# Side-chain changes in a nanobody directed at the aspartate carbamoyltransferase catalytic chain

The target was the aspartate carbamoyltransferase catalytic chain from Pseudomonadota.

Target sequence, possibly a single domain of the protein: MGAKKQVAAQSQQEFLRASMTELGMTRSAFAQRISVPVKTLDKWMAPANTTDFRNMPDVVWAYVREILEWDSKSV

Starting nanobody (VHH), numbered sequentially along the chain: QVQLVESGGGLVQPGGSLRLSCAASGFTFSSYFMTWVRQAPGKGPEWIATILPLGNTAYDDSTKGRFTISRDNAKNTLYLQMTSLKPEDTALYYCAKLRQGDGQDPLGSIEYRGPGTQVTVSS

Co-folded model of the target and the binder:
Amino acid sequence: MGAKKQVAAQSQQEFLRASMTELGMTRSAFAQRISVPVKTLDKWMAPANTTDFRNMPDVVWAYVREILEWDSKSV
Amino acid sequence: QVQLVESGGGLVQPGGSLRLSCAASGFTFSSYFMTWVRQAPGKGPEWIATILPLGNTAYDDSTKGRFTISRDNAKNTLYLQMTSLKPEDTALYYCAKLRQGDGQDPLGSIEYRGPGTQVTVSS
Repeated sequence: MGAKKQVAAQSQQEFLRASMTELGMTRSAFAQRISVPVKTLDKWMAPANTTDFRNMPDVVWAYVREILEWDSKSV
Repeated sequence: QVQLVESGGGLVQPGGSLRLSCAASGFTFSSYFMTWVRQAPGKGPEWIATILPLGNTAYDDSTKGRFTISRDNAKNTLYLQMTSLKPEDTALYYCAKLRQGDGQDPLGSIEYRGPGTQVTVSS
């Protein structure tokens, strides 16, 4: 099995968008998969220069990476 | 009947190192998020690090770079390697099993915890 294509994320927003695309999930489905309210996901995806933006906790970064890794092995 | 038993704590001088272990039983260890937490006298609990079944990790900023969480799924054991220890690292350290399933909630769903092992960093 060859190497999985790397998610080329530069920002929190780009990482989340790329992850949803890779998993084939809507915003709502992705929020549910990672056990957060859609409103929370929206704050993580907000432009960094807005008052709505929130930093995503390290554990959520790790969890999304785990899900992506699991998905690549389940093919 | 979940059991988590920590060991490896003790008295150590500043700048020293310790390796904590957490022996797990009563559940399928390899399937769960595992977490280290510490609590110093007079303070609330402080999350240190979490490790996921496939080995992805997350750390609190205060210990990042000095502490390393790891797991051995074959031995049902969780580890915390601590280096460059400081007096402010003095605390009761305990491991925790996080909830799985309805609560794939990595943000704070501790289901079970151990009794802890004391780490004291003092000259």

All structures and binding outcomes described here were computed, and no experimental measurement supports them.

## 1. F33W

The change F33W, in CDR1, was predicted to weaken binding relative to the starting nanobody, which remained the working design. The binder's F33 had rested against target Y63. Tryptophan is also aromatic but needs more room, which this setting may not have offered. The variant could not be placed reliably on the target, so its contacts were unknown.

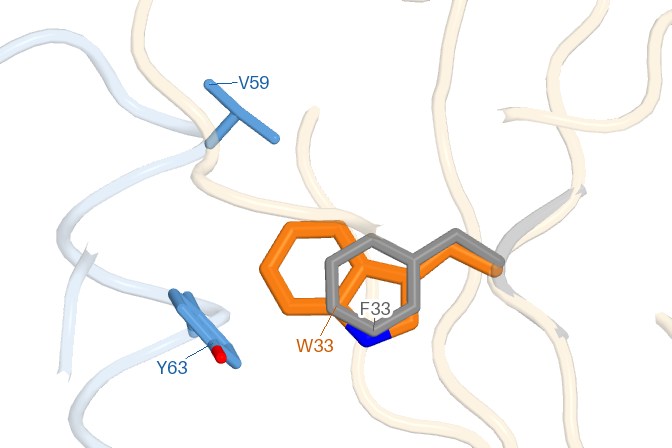
F33W overlaid on the earlier pose near target V59 and Y63, with the old side chain in gray, the new one in orange and target residues in blue. Dashes in these pictures mark polar contacts in a single prediction; the discussion ignores those that don't recur across predictions.

## 2. P53S

P53S, in CDR2, was predicted to be tolerated, leaving the variant about level with the working design. Proline had only grazed target E66, whereas serine hydrogen-bonded to it through both backbone and side chain. The new bonds may have done little more than replace bonds to water. The change was not carried forward.

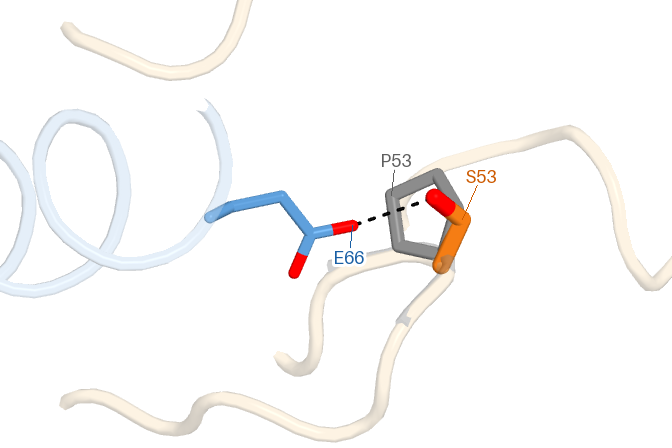
P53S beside target E66.

## 3. P53N + N56W

The CDR2 pair P53N + N56W came out behind in the prediction. Binder N56 had lain against target A62, R65 and E66 and hydrogen-bonded to E66 and E69, while binder P53 made only marginal contact. No dependable model of the new complex emerged. Trading a small amide for a bulky indole plausibly disrupted the bonds to the glutamates, although the two changes were not separated.

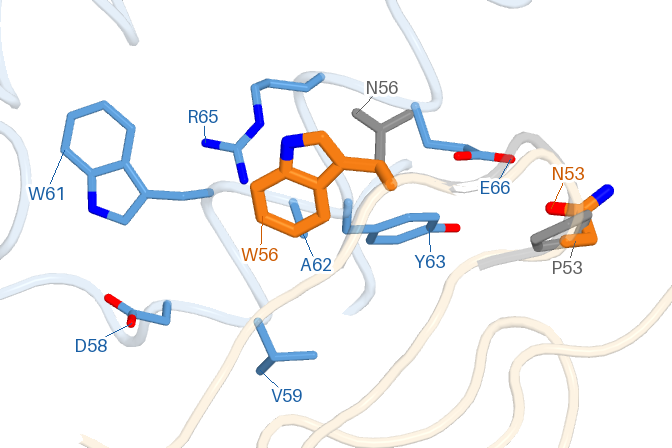
P53N + N56W superimposed on the earlier pose, with target residues including A62, R65 and E66.

## 4. F33I

With F33I, predicted affinity was lower, and the working design kept its phenylalanine. That ring had contacted target Y63, and a shorter, branched isoleucine may have been less able to reach and cover the tyrosine. The variant's binding position was too uncertain to confirm this.

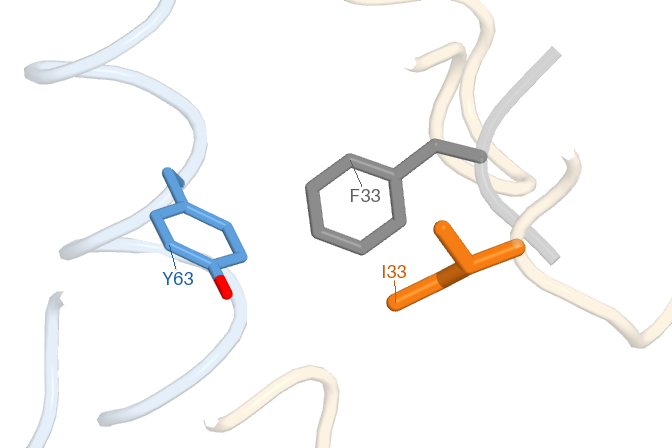
F33I next to target Y63.

## 5. L52F

L52F was predicted to be damaging and was set aside. In CDR2, the binder's leucine had fitted against A62, Y63 and E66 on a target helix. Phenylalanine preserved the hydrophobic character, so the result suggested a problem of size or shape, though no trustworthy structure showed where the ring went.

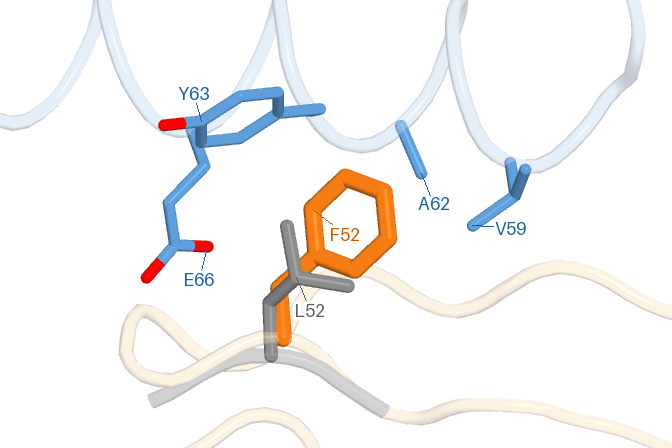
L52F laid over the earlier pose, among target V59, A62, Y63 and E66.

## 6. G101P + Q104Y

The CDR3 pair G101P + Q104Y came out ahead in the prediction and became the working design. Binder G101 had made no persistent contact, whereas P101 lay against target Y63. Binder Q104 had formed a backbone hydrogen bond with target S35, and Y104 instead packed against target V36 and W44. The nanobody also shifted on the target.

Proline may have restrained a flexible loop, and tyrosine offered a broad ring to a hydrophobic patch. Because they arrived together, the gain could not be assigned to either.

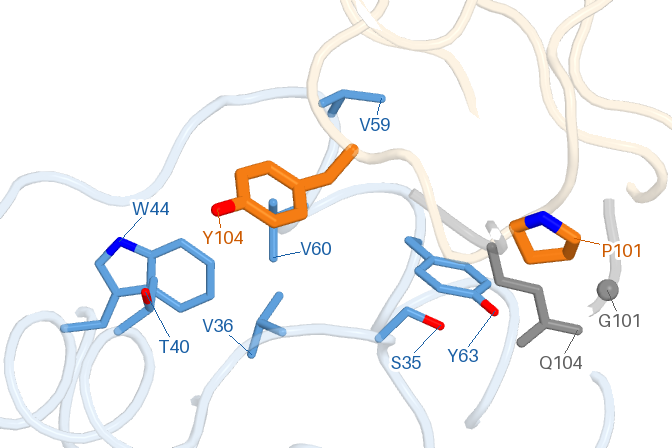
G101P + Q104Y with the old binder laid onto the new pose, near target residues including S35, V36, W44 and Y63.

## 7. L54H

Predicted affinity was lower for L54H than for the new working design. The binder's L54, in CDR2, had made a backbone hydrogen bond to target E66 and nestled against E66, E69 and W70. Histidine is more polar and probably matched the tryptophan and the glutamates' carbon chains less well. Its own contacts could not be established, and leucine was retained.

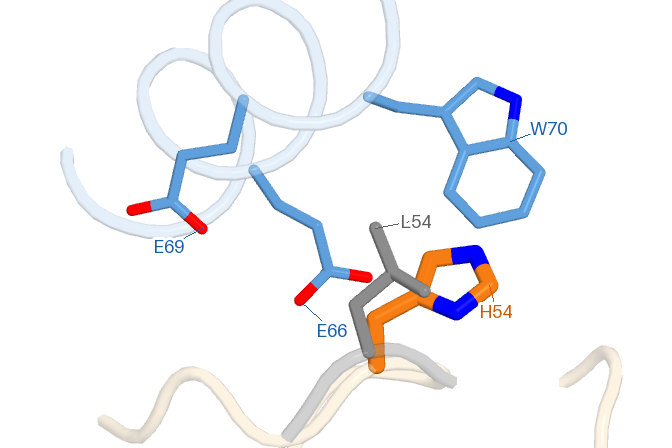
L54H with target E66, E69 and W70.

## 8. L52N + N56W

Together, L52N + N56W were predicted to weaken binding greatly. Binder L52 had covered target A62, Y63 and E66, while binder N56 touched A62 and hydrogen-bonded to E66 and E69. The variant had no well-defined placement. It probably compromised both nonpolar packing and polar bonding along the same helix, but the share of each was unknown.

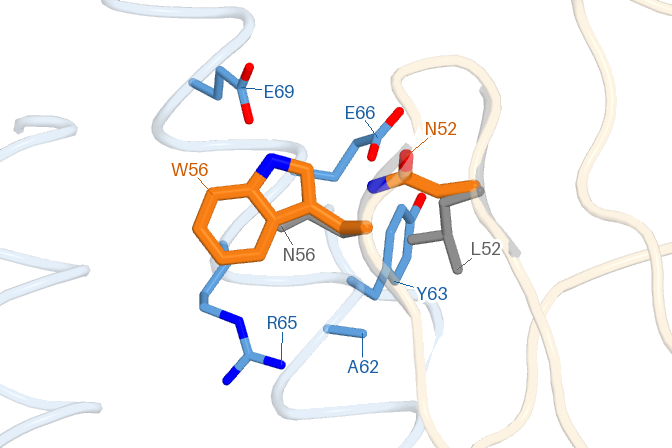
L52N + N56W overlaid on the earlier pose, with target A62, Y63, R65, E66 and E69.

## 9. F33W + D102P

F33W + D102P was predicted to be advantageous, and both changes entered the working design. Where binder F33 had touched only target Y63, W33 reached V59 as well. In CDR3, D102 had brushed target S35, and P102 made no lasting contact. Elsewhere, binder T50 lost its contact with target V59, and binder P101 lost its contact with target Y63.

F33W alone had come out behind in variant 1, so the value of tryptophan appeared to depend on its surroundings. The earlier shift in pose or the new proline may have made room for it. Alternatively, D102P may have supplied the gain by stiffening the loop or removing a negative charge.

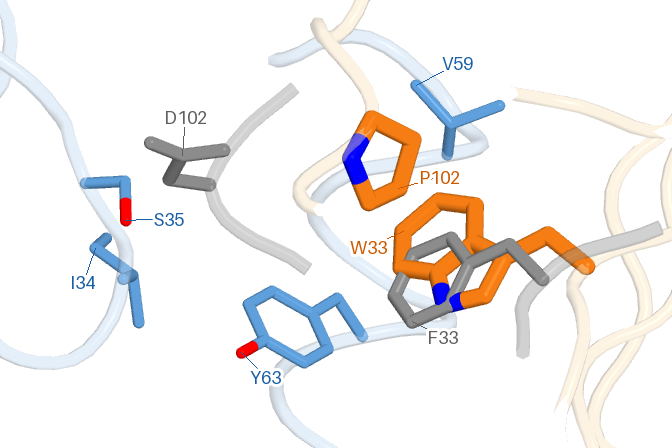
F33W + D102P with target I34, S35, V59 and Y63.

## 10. Q100K

Predicted affinity was higher with Q100K, which was carried into the working design. Neither glutamine nor lysine at this CDR3 position touched the target consistently, so the contacts did not explain the result. A longer-range attraction to the acidic target residues D58, E66 and E69 was one possibility, and an effect on loop shape was another.

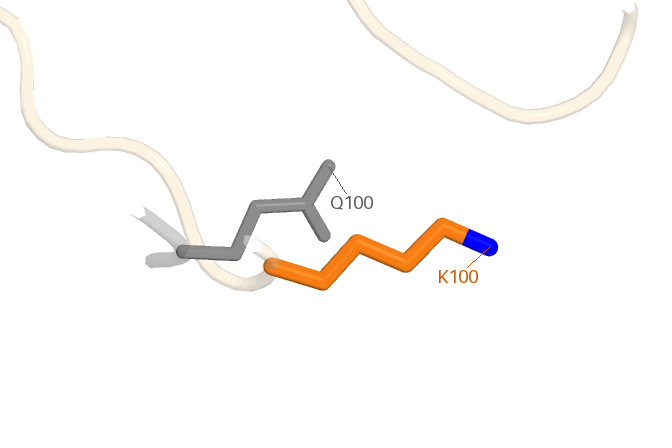
Q100K, with no target residue near enough to be drawn.

## 11. L54K

The L54K variant came out far behind the working design in the prediction. It gave up the leucine that had packed against target E66, E69 and W70, and no reliable bound arrangement was found. Although lysine might seem a natural partner for the glutamates, this result and that of L54H suggested that the site favored a nonpolar side chain.

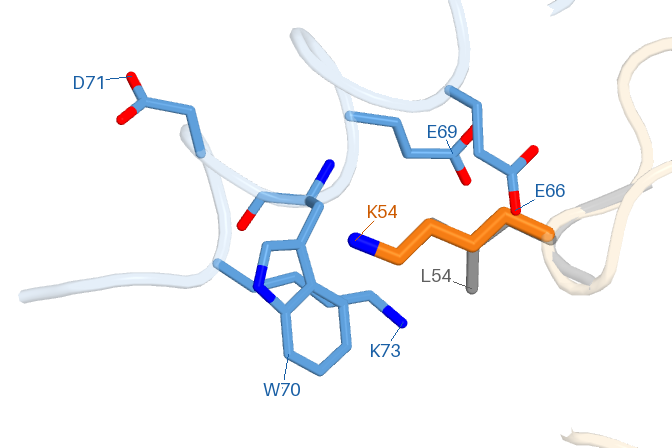
L54K superimposed on the earlier pose, near target E66, E69, W70, D71 and K73.

## 12. Y104Q + G108E

Y104Q + G108E, both in CDR3, was predicted to weaken binding and was not adopted. By this stage, the working design's Y104 hydrogen-bonded to the backbone of target I34 and packed against V36, V59, V60 and Y63. The restored glutamine only skimmed target V36, T40, W44, P57, V59 and V60. Binder position 108 had no stable contact before or after. Binder T57 gained a backbone hydrogen bond to target R65, while framework W47 lost its contact with target V59.

Loss of the aromatic packing was a likely cause, although glutamate could also have altered the loop or added unfavorable charge.

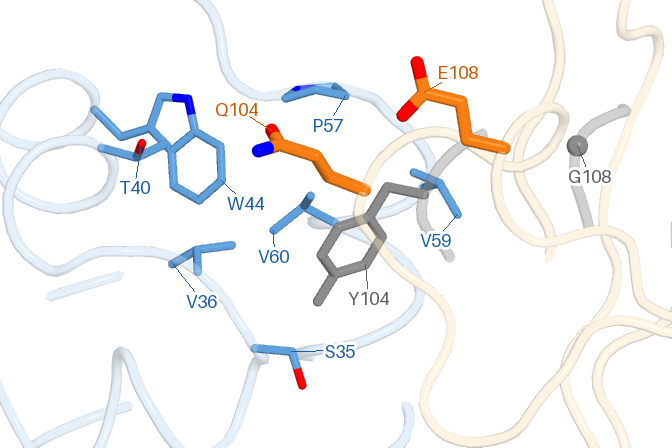
Y104Q + G108E with target residues including V36, W44, V59 and V60.

## 13. L52I + Y104H

For L52I + Y104H, predicted affinity was much lower. The variant could not be positioned with confidence, leaving only the old contacts as a guide. Isoleucine branches closer to the backbone than leucine and may have fitted poorly against target A62, Y63 and E66. Histidine is shorter and more polar than tyrosine, so it may have failed to cover the target valines or reach the I34 backbone. Either change could have dominated.

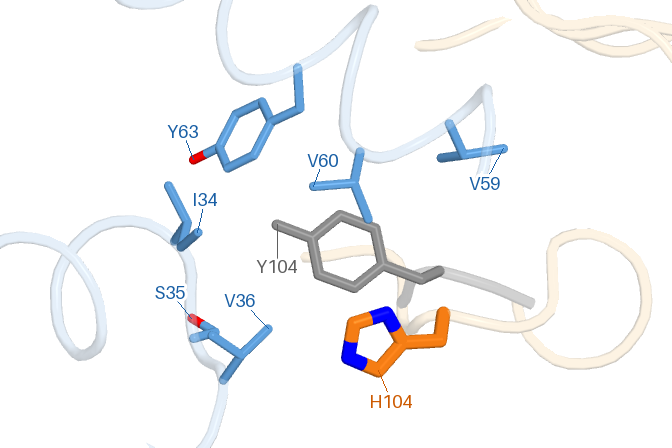
The Y104H change laid over the earlier pose, with target I34, S35, V36, V59, V60 and Y63.

## 14. P53K + L54Q

The adjacent changes P53K + L54Q were predicted to be severely damaging. Binder P53 had scarcely met target E66, whereas binder L54 had lain against E66, E69 and W70. The new contacts remained unresolved. The outcome agreed with the other polar replacements of L54, but removing proline might also have disturbed the CDR2 turn.

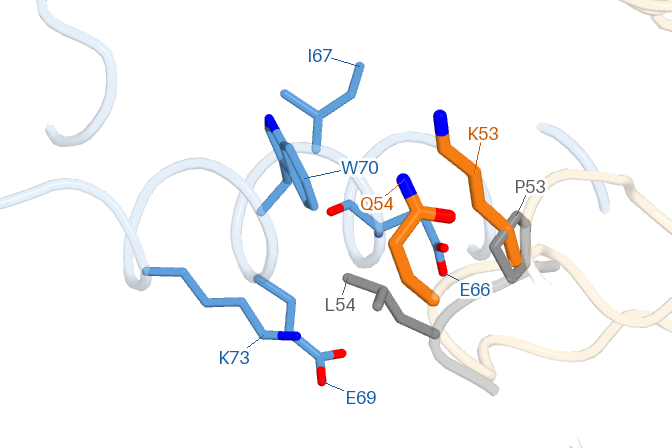
P53K + L54Q overlaid on the earlier pose, with target E66, I67, E69, W70 and K73.

## 15. W33F + Y104F

In the prediction, W33F + Y104F came out far behind. Binder F33 kept the contact with target Y63 but lost the one with V59. Binder F104 still packed against target V36, V59, V60 and Y63 but, lacking a hydroxyl, no longer bonded to the I34 backbone. The backbone hydrogen bond between binder Y59 and target D58 also disappeared.

Keeping both positions aromatic was therefore not enough. The reach of tryptophan, the hydroxyl of tyrosine or both appeared to matter.

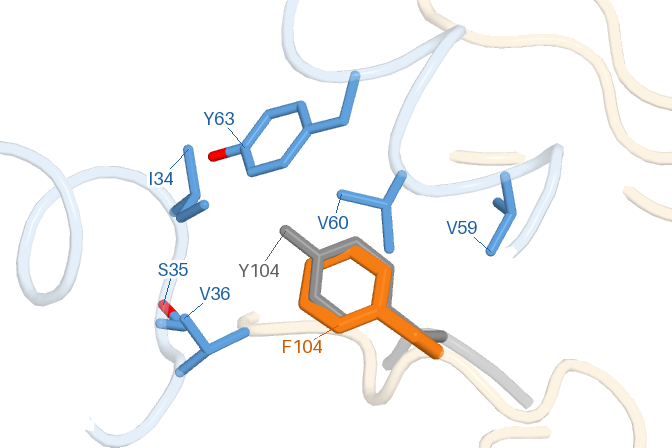
The Y104F change among target I34, S35, V36, V59, V60 and Y63.

## 16. L52S + A58K

L52S + A58K, in CDR2, was predicted to weaken binding sharply. Binder L52 had contacted target A62, Y63 and E66, and binder A58 had sat against target D58 and V59. No credible complex was obtained. Serine probably left the leucine's space unfilled, while lysine may have been too long for the alanine's site despite the neighboring negative charge.

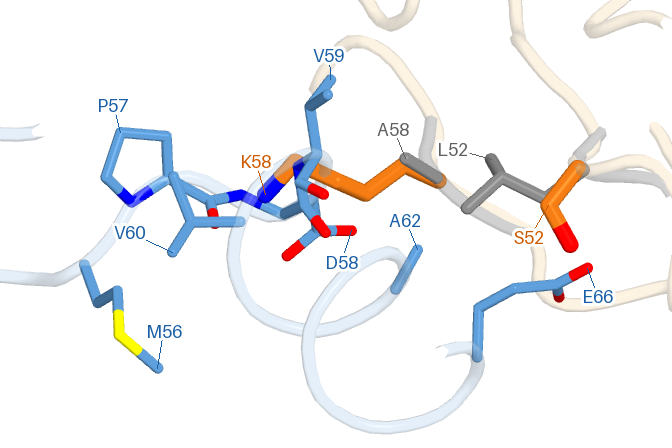
L52S + A58K superimposed on the earlier pose, with target residues including D58, V59, A62 and E66.

## 17. N56K + Y104F

Predicted affinity was far lower with N56K + Y104F. Binder N56 had rested on target A62 and R65 while hydrogen-bonding to E66 and E69, and binder Y104 had bonded to the backbone of target I34. The variant's binding mode was uncertain. Lysine may not have reproduced the short amide's geometry, but the missing tyrosine hydroxyl, shared with variant 15, could also have accounted for the loss.

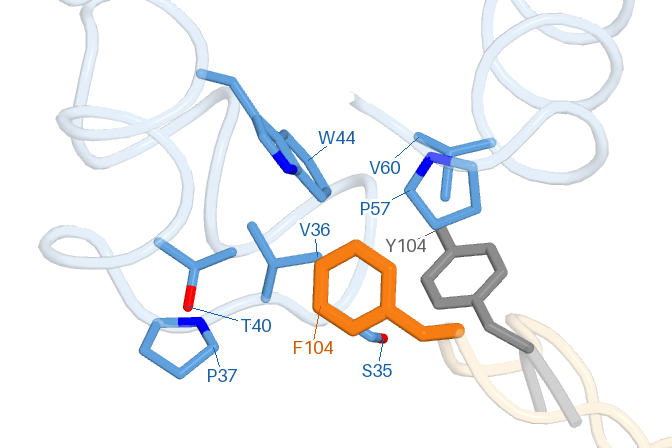
The Y104F change near target residues including V36, T40, W44 and V60.

## 18. L52T + P53L

The combination L52T + P53L was predicted to be highly damaging. Binder T52 touched and hydrogen-bonded to target E66 but lacked the leucine's contacts with A62 and Y63. Binder L53 formed a backbone hydrogen bond to E66, which proline had only grazed. Other binder contacts lapsed: W33 with target V59, N56 with target R65, and Y104 with the backbone of target I34.

As in variant 2, additional bonds to E66 brought no net gain. Here they were apparently outweighed by a looser fit across the interface.

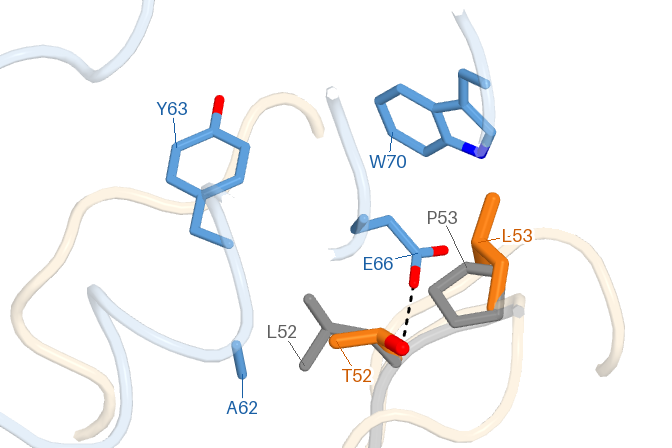
L52T + P53L with target A62, Y63, E66 and W70.

## 19. A58K + Y104Q

A58K + Y104Q came out far behind in the prediction, leaving the working design unchanged. It replaced both the small alanine beside target D58 and V59 and the tyrosine spanning target V36, V59, V60 and Y63. No new contacts could be assigned with confidence. Crowding and lost aromatic packing were both plausible, consistent with variants 16 and 12, but neither change was tested alone.

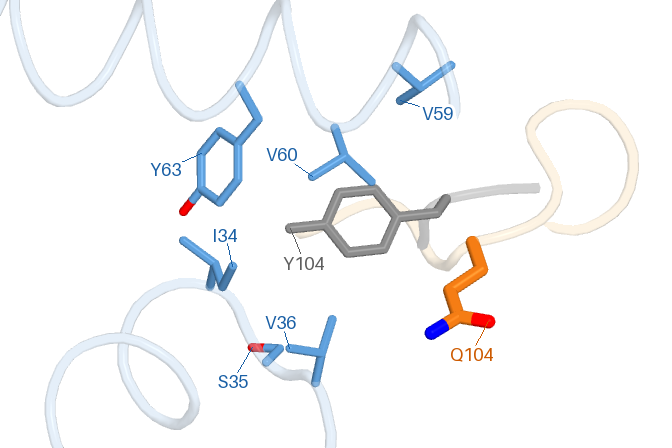
The Y104Q change overlaid on the earlier pose, with target I34, S35, V36, V59, V60 and Y63.

## The final design and the target's preferences

The best design overall was variant 10, which carried F33W + Q100K + G101P + D102P + Q104Y. It came out far ahead of the starting nanobody in the prediction, and its interface was modelled with moderate confidence.

Final sequence: QVQLVESGGGLVQPGGSLRLSCAASGFTFSSYWMTWVRQAPGKGPEWIATILPLGNTAYDDSTKGRFTISRDNAKNTLYLQMTSLKPEDTALYYCAKLRKPPGYDPLGSIEYRGPGTQVTVSS

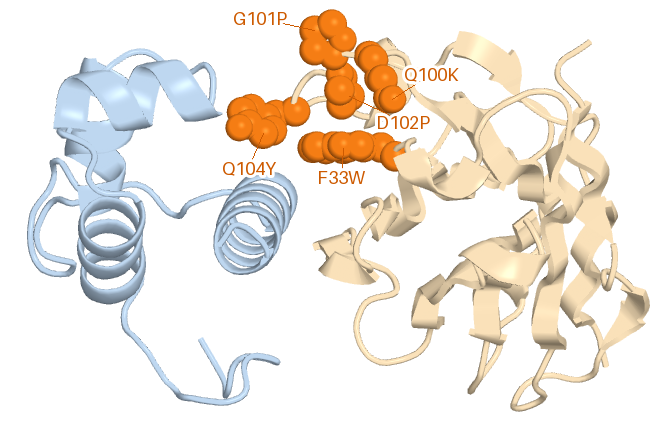
The whole final complex, with the target in pale blue, the binder in pale orange and side chains that differ from the start as orange spheres.

The predictions favored large aromatic side chains over the target's hydrophobic patch of V36, V59, V60 and Y63. Tyrosine at binder position 104 covered this patch and bonded to the backbone of target I34. Tryptophan at binder position 33 spanned target V59 and Y63, although it was favored only alongside the altered CDR3. Binder W47 and P106 added packing on target V59. The preferred CDR3 also carried K100, P101 and P102, none in steady contact with the target, and only the lysine's benefit was isolated.

Along the target surface from D58 to W70, the predictions favored the original CDR2. This meant leucine at position 52 against target A62, Y63 and E66, leucine at 54 against E66, E69 and W70, and asparagine at 56 bonding to E66 and E69. A small alanine at binder position 58 lay beside target D58, which also formed a backbone hydrogen bond with binder Y59 and a salt bridge with framework K64. The evidence for binder N56 and A58 came only from paired changes.

The changes to avoid, on these predictions, were reshaping binder L52, putting polar or charged residues in place of either leucine, enlarging N56 or A58, and giving up the ring or hydroxyl of Y104. No variant that put lysine directly beside the target's acidic residues, or added hydrogen bonds to E66, came out ahead. The predictions favored close nonpolar packing with the existing polar contacts kept in place.